Study guide: a nanobody against a bacterial toxin

Target, the toxin component of a bacterial toxin-antitoxin system (possibly one domain of it): MEIHWSDEKNDLLKQKFGFGFERIVIALSEGMLLDDRRHVNIERYAHQRQLVVEIEGYAFIVPYVETERGVFLKTFFPSRKAVRSREQEQTWQ

Starting binder, a nanobody: QVQLQESGGGLVQAGGSLRLSCAASGNTPSTNDMGWYRQAPGKEREFVAAITEGGLKFYADSVKGRFTISRDNAKNTVYLQMNSLKPEDTAVYYCASLKPYYWGQGTQVTVSS

The predicted pose of the binder on its target:
Amino acid sequence: MEIHWSDEKNDLLKQKFGFGFERIVIALSEGMLLDDRRHVNIERYAHQRQLVVEIEGYAFIVPYVETERGVFLKTFFPSRKAVRSREQEQTWQ
Amino acid sequence: QVQLQESGGGLVQAGGSLRLSCAASGNTPSTNDMGWYRQAPGKEREFVAAITEGGLKFYADSVKGRFTISRDNAKNTVYLQMNSLKPEDTAVYYCASLKPYYWGQGTQVTVSS
Repeated sequence: MEIHWSDEKNDLLKQKFGFGFERIVIALSEGMLLDDRRHVNIERYAHQRQLVVEIEGYAFIVPYVETERGVFLKTFFPSRKAVRSREQEQTWQ
Repeated sequence: QVQLQESGGGLVQAGGSLRLSCAASGNTPSTNDMGWYRQAPGKEREFVAAITEGGLKFYADSVKGRFTISRDNAKNTVYLQMNSLKPEDTAVYYCASLKPYYWGQGTQVTVSS
């Protein structure tokens, strides 16, 4: 399974968050997956799914689509809900 | 509530293979995100592999290429095929559900040199 993304989008995400899709891939290899779910608007986005990934105590939503060779990551953004169950009690401020 | 029951552990020589099974039962959907974790004596529990509801598979770098996670949704069972086993793979292996968050009892895998 190959994981791909737009290099232009990745540069924008690095500017905004201080990290890009590479950090998402690392978190997945570390077992920081929280969920893999359908898009809430399945009528309009039936082929899109969302990974939910924990990075440094925060949940990030990662919209993706399946491709013949794997997945294409479209973007990521923080969830308003912080992950609080493991060893950190942080919330989005 | 969800019940997870691991099986298939045992003693095997280095270079050998084992297949672990995790049967899920109770009031849970058959298509949860599921994972395998392991804990060796004196070490923290570490991630091994996950299979998502969408069918994506992820592996820790230390097992990539040797271990394969798979699922039989009709049986509510997740498998971990472990090939080319090494003594450092010796651990208690736990099956886990991510939503809701449950762990199984664990199954011992011992790899002799």

Residues in both chains are numbered sequentially along the sequences shown. Everything said here about structure or binding is computed, and none of it has been measured.

The modelled site on the target has three parts. One is greasy, built from Met1, Leu28, Leu51, Tyr64 and Val71. Beside it is a charged stretch with Asp35, Asp36 and Arg49, next to Leu33 and Leu34. The third is the tail, from Arg86 to Trp92. In the starting binder, Leu56 and Phe58 of CDR2 cover the greasy part, while framework Phe47 rests on Ser29, Glu30 and Gly31. Thr52 and Gly54 of CDR2 hydrogen-bond to Asp36, the latter through its backbone. In CDR3, Lys99 forms a salt bridge with Asp35 and Leu98 touches Leu33. Asp33 of CDR1 sits close to Asp35 and Asp36, which carry the same negative charge.

Each round tests one or two mutations on the working design, the best binder so far.

1. Do threonine 52 to arginine and glycine 54 to lysine, made together in CDR2, improve binding, or are they a liability? Result: They are predicted to be a serious liability, and the working design stays as it was. Thr52 had touched Leu33 and hydrogen-bonded to Asp36, and Gly54 had bonded to Asp36 through its backbone. With both mutations, the model no longer settles on a reliable way of docking. Positive charge might seem welcome near Asp36, but both new side chains are much larger, so crowding is a plausible cause. The round cannot say which mutation does the harm.

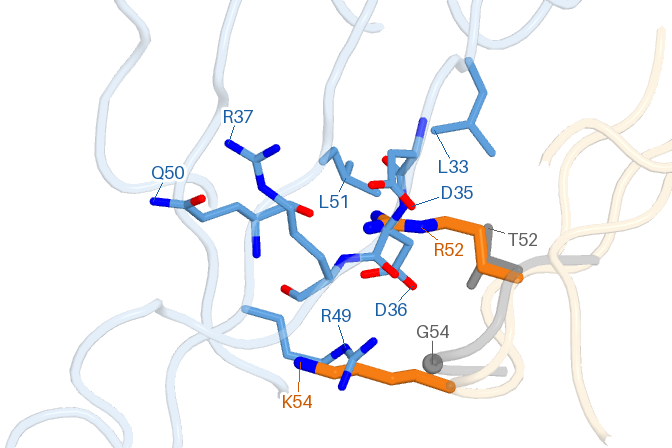
Threonine 52 to arginine and glycine 54 to lysine, laid onto the earlier design's pose, near target residues Leu33, Asp35, Asp36 and Arg49; old side chains are gray, new ones orange and target residues blue. The close-ups each come from a single predicted structure, whose polar contacts are dashed; a bond that most other predictions lack is treated as absent in the text.

2. If leucine 56 to isoleucine went into the binder's CDR2, would the complex with the target be more or less stable? Result: Less stable, by prediction, so Leu56 stays. Leu56 had touched Met1, Leu51, Tyr64 and Val71. Ile56 keeps the last three but loses Met1, and Phe58 loses Met1 too. The whole pose shifts, bringing Tyr37 against the target's Trp92 and Gln93 and Asp33 against Leu33. Isoleucine is just as greasy as leucine, so the likelier problem is its different shape, which seems to suit the Met1 side of the site less well.

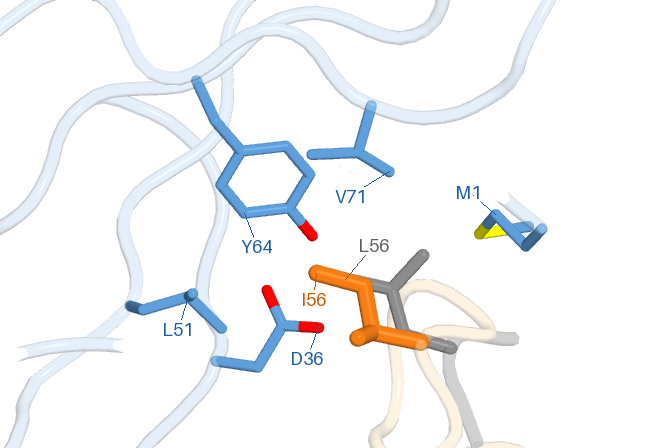
Leucine 56 to isoleucine, with target residues Met1, Leu51, Tyr64 and Val71.

3. What happens to affinity for the target when glutamate 53 to histidine and lysine 57 to leucine are introduced together into CDR2? Result: Affinity is predicted to fall sharply, and neither mutation is kept. Before the change, Glu53 made only slight contact with Asp36 and Arg49, and Lys57 only grazed Met1. Afterwards the binder has no dependable predicted placement on the target. Contacts this light do not explain so large a loss, and the pair cannot be separated.

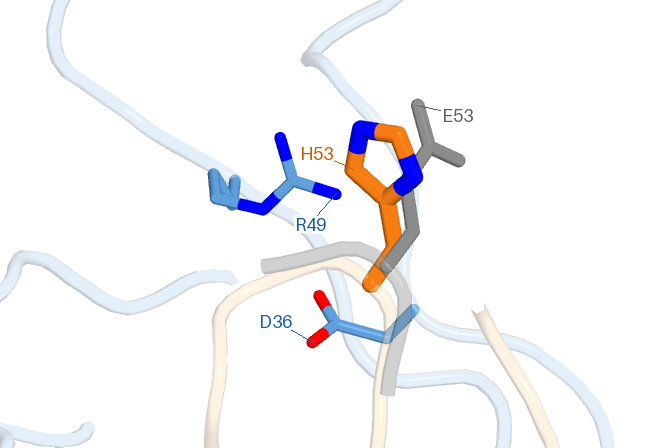
Glutamate 53 to histidine, with target residues Asp36 and Arg49.

4. Does proline 100 to glutamine, in CDR3, improve binding, or is it a liability? Result: It is predicted to improve binding, and Gln100 joins the working design. Pro100 had no lasting contact with the target, and Gln100 only brushes Trp92. Elsewhere, Phe58 gains Leu33, but Asp33 loses a hydrogen bond to the backbone of Asp36, Thr52 loses Leu33 and Leu56 loses Leu51. On contacts alone this looks no better than before, so the gain remains unexplained.

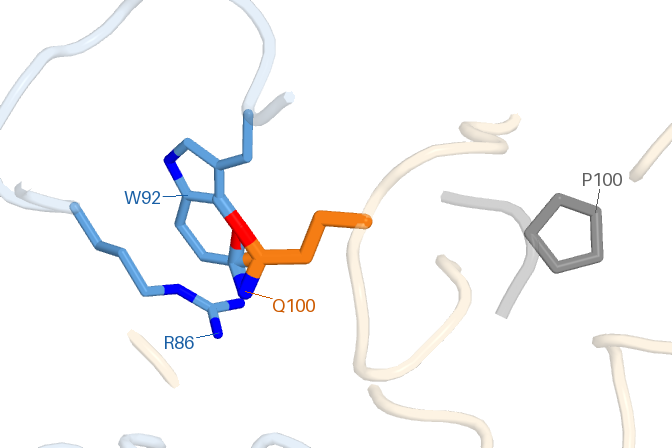
Proline 100 to glutamine, with the old binder laid onto the new pose, near target residues Arg86 and Trp92.

5. If lysine 99 to aspartate went into CDR3, would the complex be more or less stable? Result: Much less stable, according to the prediction, and Lys99 stays. Lys99 lies near Leu34 and Asp35 of the target, and in the starting binder it formed a salt bridge with Asp35. With Asp99, no trustworthy pose is found. The probable reason is charge: the mutation replaces a positive partner for Asp35 with a second negative group, turning attraction into repulsion.

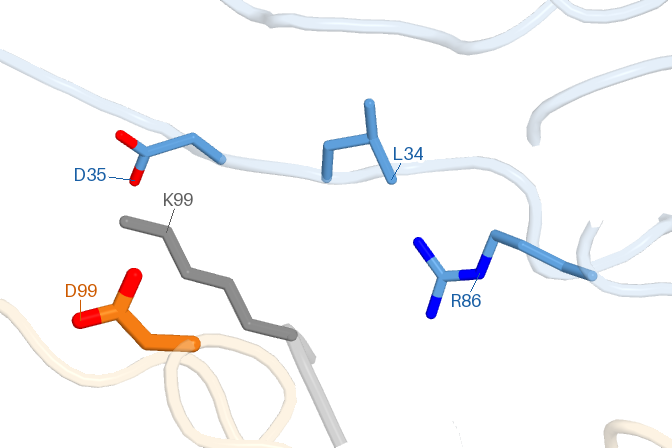
Lysine 99 to aspartate, laid onto the earlier design's pose, with target residues Leu34, Asp35 and Arg86.

6. What happens to affinity when threonine 52 to proline and tyrosine 59 to lysine are introduced together into CDR2? Result: Affinity is predicted to drop steeply, and the working design is unchanged. Thr52 had touched Asp36 and hydrogen-bonded to it, whereas Tyr59 had only light contact with Ser29. The double mutant has no convincing docked arrangement. Proline's side chain cannot form a hydrogen bond, so losing the link to Asp36 may contribute, though the share owed to Lys59 is unknown.

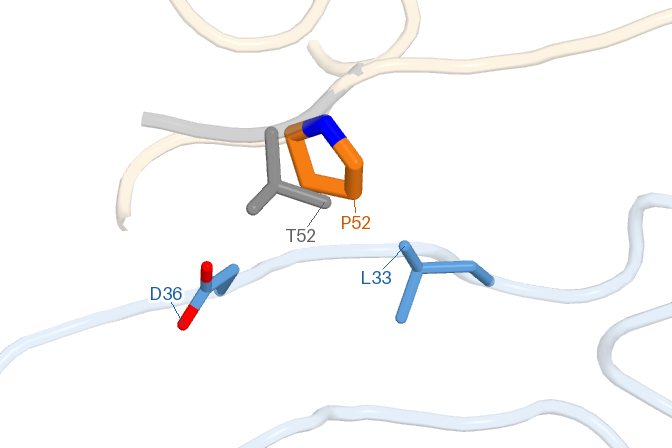
Threonine 52 to proline, laid onto the earlier design's pose, with target residues Leu33 and Asp36.

7. Does tyrosine 101 to arginine, in CDR3, improve binding, or is it a liability? Result: It improves binding, the model predicts, and Arg101 is carried forward. Tyr101 had made only slight contact with Trp92. Arg101 lies against Gln88, Glu89 and Trp92, and its side chain hydrogen-bonds to the backbone of Gln88. The binder's backbone here also pairs with that of Gln93, which Tyr102 now touches. A long, positively charged side chain plausibly suits this polar tail, where Glu89 is negative.

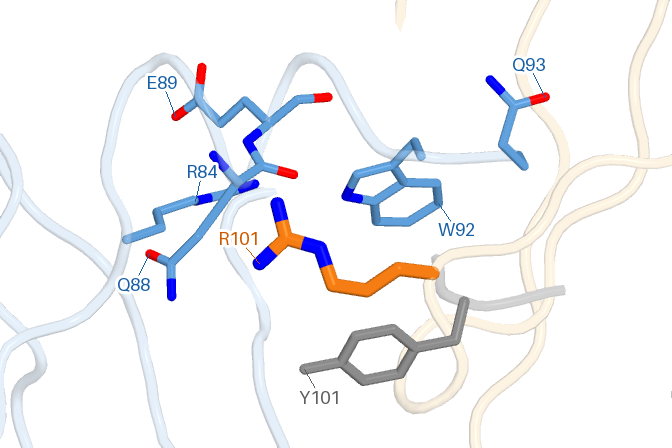
Tyrosine 101 to arginine, with target residues Gln88, Glu89, Trp92 and Gln93.

8. If glycine 54 to alanine in CDR2 and lysine 99 to arginine in CDR3 went in together, would the complex be more or less stable? Result: More stable, as predicted, and both mutations are kept. Ala54 retains the backbone hydrogen bond to Asp36 and adds contact with Arg49. Arg99 keeps the salt bridge with Asp35 and gains a hydrogen bond to the backbone of Asp36, despite sitting near the like-charged Arg49. Asp33 also regains its hydrogen bond to the backbone of Asp36. Arginine's extra capacity for hydrogen bonding may help, but the two mutations were not tested apart.

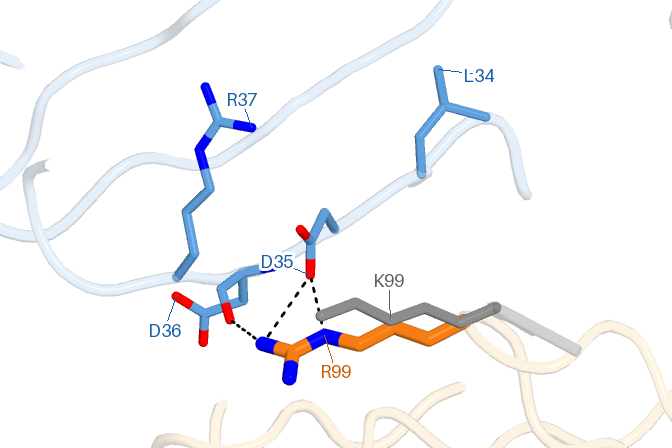
Lysine 99 to arginine, with target residues Leu34, Asp35, Asp36 and Arg37.

9. What happens to affinity when phenylalanine 58 to methionine is introduced into CDR2? Result: Affinity is predicted to fall by a large amount, so Phe58 stays. Phe58 had covered Met1, Leu28 and Leu33. Met58 holds on to the two leucines but loses Met1, while neighbouring Leu56 gains Leu51 and gives up Tyr64. Methionine is greasy but lacks a ring, so it probably covers this patch less fully.

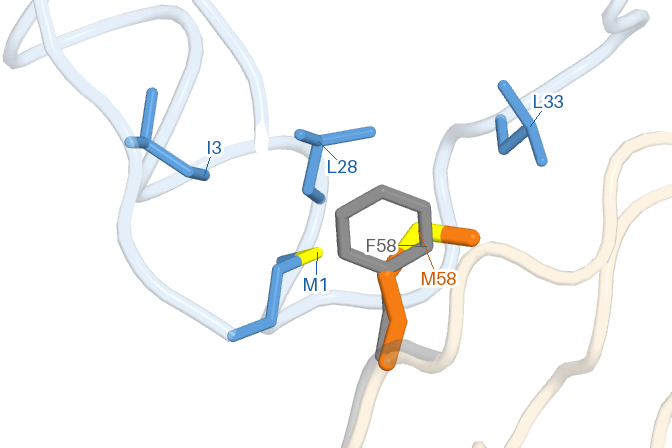
Phenylalanine 58 to methionine, with target residues Met1, Ile3, Leu28 and Leu33.

10. Does glutamate 53 to glutamine, in CDR2, improve binding, or is it a liability? Result: Neither; it is predicted to be neutral, and Glu53 stays. Glu53 now forms a salt bridge with Arg49, which Gln53 replaces with a hydrogen bond to the same residue. Arg99 loses its hydrogen bond to the backbone of Asp36, but also moves away from like-charged Arg49. Keeping a polar link to Arg49 may be enough to hold binding level.

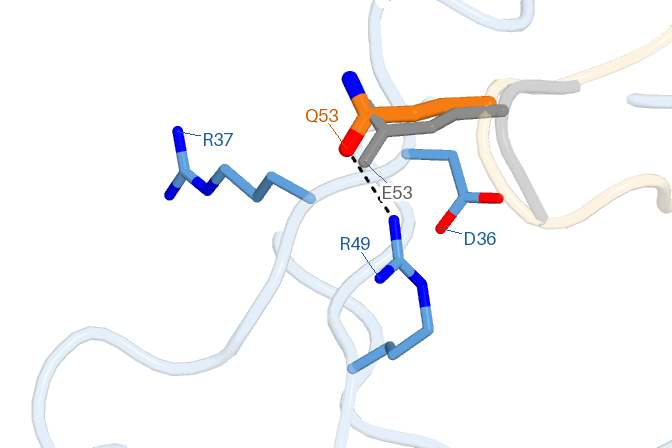
Glutamate 53 to glutamine, with target residues Asp36, Arg37 and Arg49.

11. If leucine 56 to tyrosine went into CDR2, would the complex be more or less stable? Result: Far less stable, by prediction, and Leu56 remains. Leu56 had been nestled against Met1, Tyr64 and Val71. With Tyr56, the model offers no pose worth trusting. Tyrosine is bulkier and carries a polar hydroxyl group, so it is probably a poor match for this greasy spot.

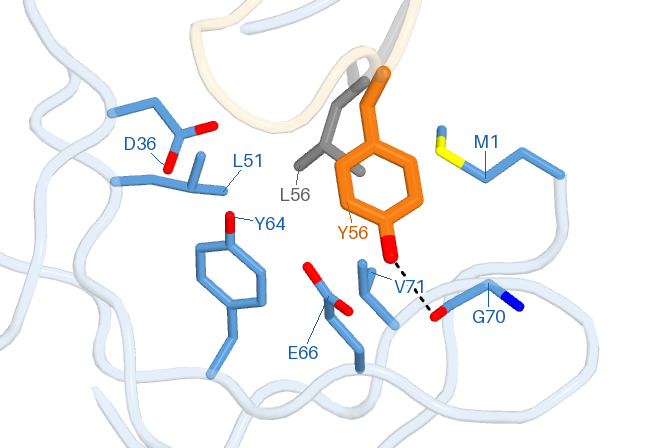
Leucine 56 to tyrosine, with target residues Met1, Leu51, Tyr64 and Val71.

12. What happens to affinity when glutamate 53 to arginine in CDR2 and serine 97 to alanine in CDR3 are introduced together? Result: Affinity is predicted to hold steady, and neither mutation is adopted. Glu53 gives up its salt bridge with Arg49. In exchange, Arg53 forms one with Asp35 and hydrogen-bonds to the backbone of Asp36, though it sits near like-charged Arg49. Ala97 grazes Trp92 just as Ser97 did. Ala54 and Arg99 each lose a hydrogen bond to Asp36, so the gains and losses plausibly cancel.

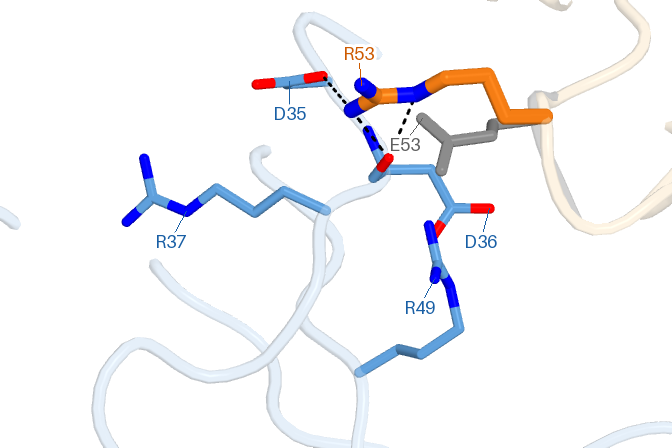
Glutamate 53 to arginine, with target residues Asp35, Asp36, Arg37 and Arg49.

13. Do tyrosine 59 to leucine in CDR2 and tyrosine 102 to methionine in CDR3, made together, improve binding, or are they a liability? Result: Neither; the prediction is neutral, and both tyrosines stay. Leu59 makes the same faint contact with Ser29 as Tyr59 did. Tyr102 had lightly touched Trp92 and Gln93, and Met102 has no lasting contact. With so little at stake in either place, a flat result is unsurprising.

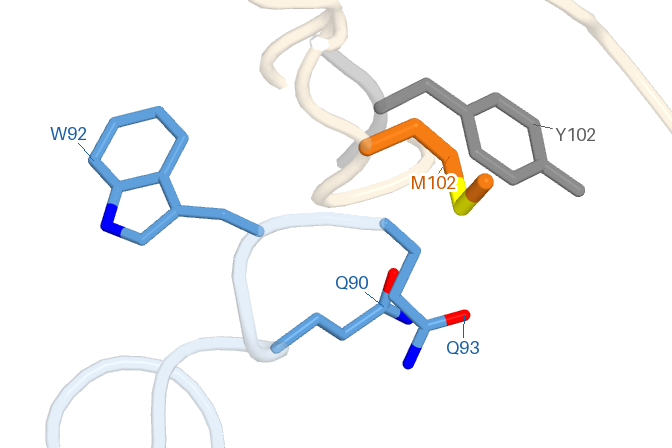
Tyrosine 102 to methionine, with target residues Gln90, Trp92 and Gln93.

14. If aspartate 33 to asparagine in CDR1 and leucine 98 to isoleucine in CDR3 went in together, would the complex be more or less stable? Result: More stable, the model predicts, and both are carried forward. Asp33 had hydrogen-bonded to the backbone of Asp36 while crowding two like charges. Asn33 is uncharged and hydrogen-bonds to Asp35, so relief of repulsion is a likely benefit. Leu98 had rested on Trp92; Ile98 instead meets Leu33 and Leu34, and its backbone bonds to Arg86. Arg99 swaps its bond to Asp36 for contact with Trp92 and backbone pairing with Glu87. The credit cannot be divided between the two.

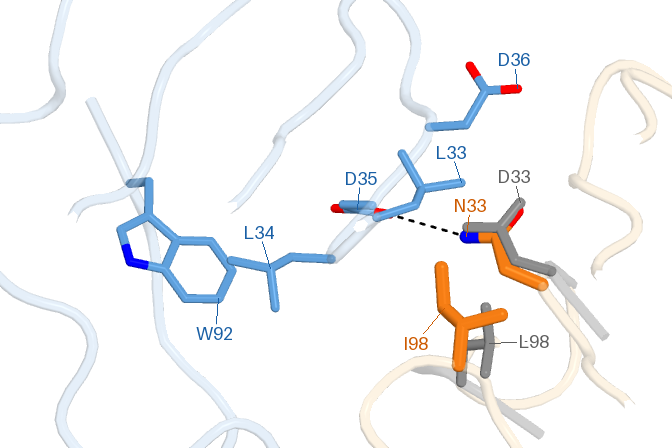
Aspartate 33 to asparagine and leucine 98 to isoleucine, with target residues Leu33, Leu34, Asp35, Asp36 and Trp92.

15. What happens to affinity when arginine 101 to lysine is introduced into CDR3? Result: Affinity is predicted to hold about steady, and Arg101 stays. Arg101 had lain against Glu87 and formed a salt bridge with Glu89, while Lys101 only skims Glu87. Lysine keeps the positive charge near these two acidic residues, which may be why the lost contacts cost so little.

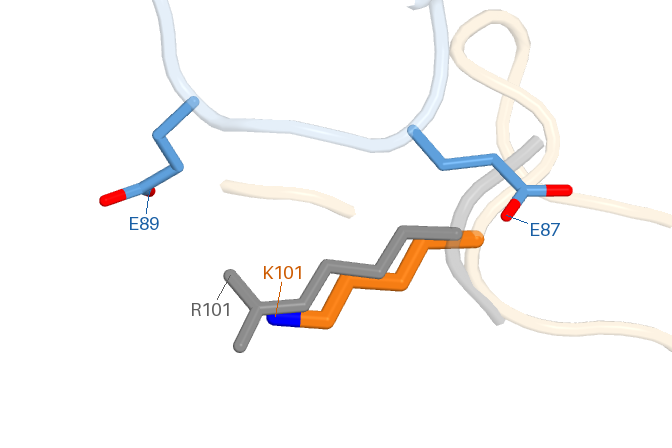
Arginine 101 to lysine, with target residues Glu87 and Glu89.

16. Does leucine 56 to methionine, in CDR2, improve binding, or is it a liability? Result: It is predicted to be a liability, and Leu56 stays. Met56 keeps Met1, Tyr64 and Val71 and even adds Leu51. However, Phe58 loses Met1, and Arg99 loses its backbone pairing with Glu87. Methionine's longer, more flexible side chain may disturb its neighbours more than its own extra contact repays.

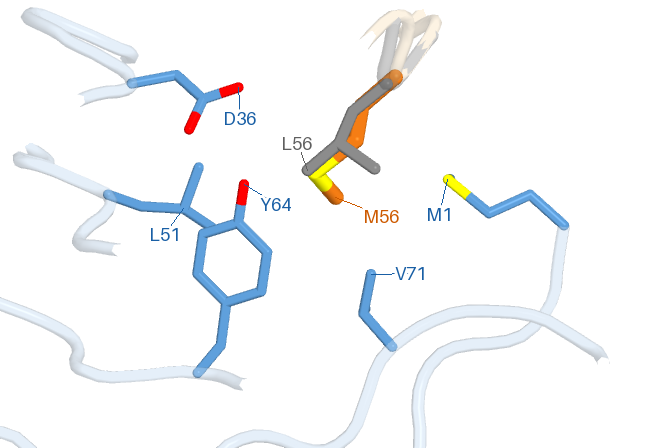
Leucine 56 to methionine, with target residues Met1, Leu51, Tyr64 and Val71.

The best design is therefore the one that entered round 16, carrying Asn33, Ala54, Ile98, Arg99, Gln100 and Arg101. Its predicted binding is far better than the starting binder's.

Final binder: QVQLQESGGGLVQAGGSLRLSCAASGNTPSTNNMGWYRQAPGKEREFVAAITEAGLKFYADSVKGRFTISRDNAKNTVYLQMNSLKPEDTAVYYCASIRQRYWGQGTQVTVSS

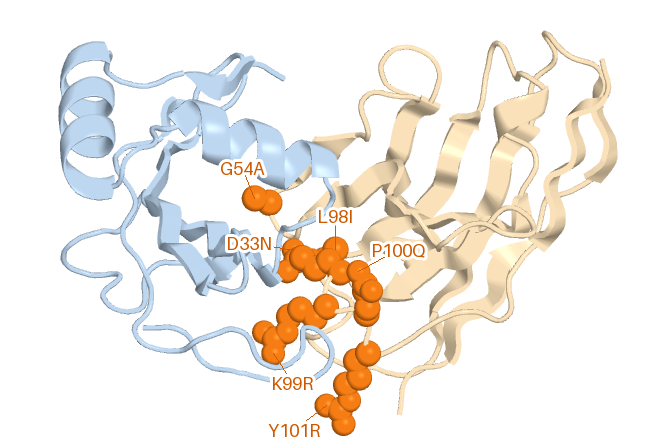
The whole final complex, with the target in pale blue, the binder in pale orange and the side chains that differ from the start as orange spheres.

What does this target want from a binder? The predictions favor a greasy anchor in CDR2: leucine at 56, where isoleucine, methionine and tyrosine all do worse, and phenylalanine at 58, where methionine costs a great deal. Position 99 calls for a positive side chain facing Asp35. Aspartate there is heavily penalized, and arginine is kept, though it arrived alongside Ala54. Position 101 also suits a positive side chain near Glu87 and Glu89, with arginine and lysine about equal.

Other lessons are less certain. Threonine at 52 looks worth keeping for its hydrogen bond to Asp36, but both replacements were tested with a partner. A small residue seems to suit position 54, again judged only from pairs. Uncharged asparagine at 33 and isoleucine at 98 are favored together, and glutamine is favored over proline at 100 for no clear reason. Position 53 accepts glutamine and, alongside Ala97, arginine, yet histidine with Leu57 fails badly.

Above all, the predictions advise against placing negative charge beside Asp35, and against reshaping the greasy contacts around Met1.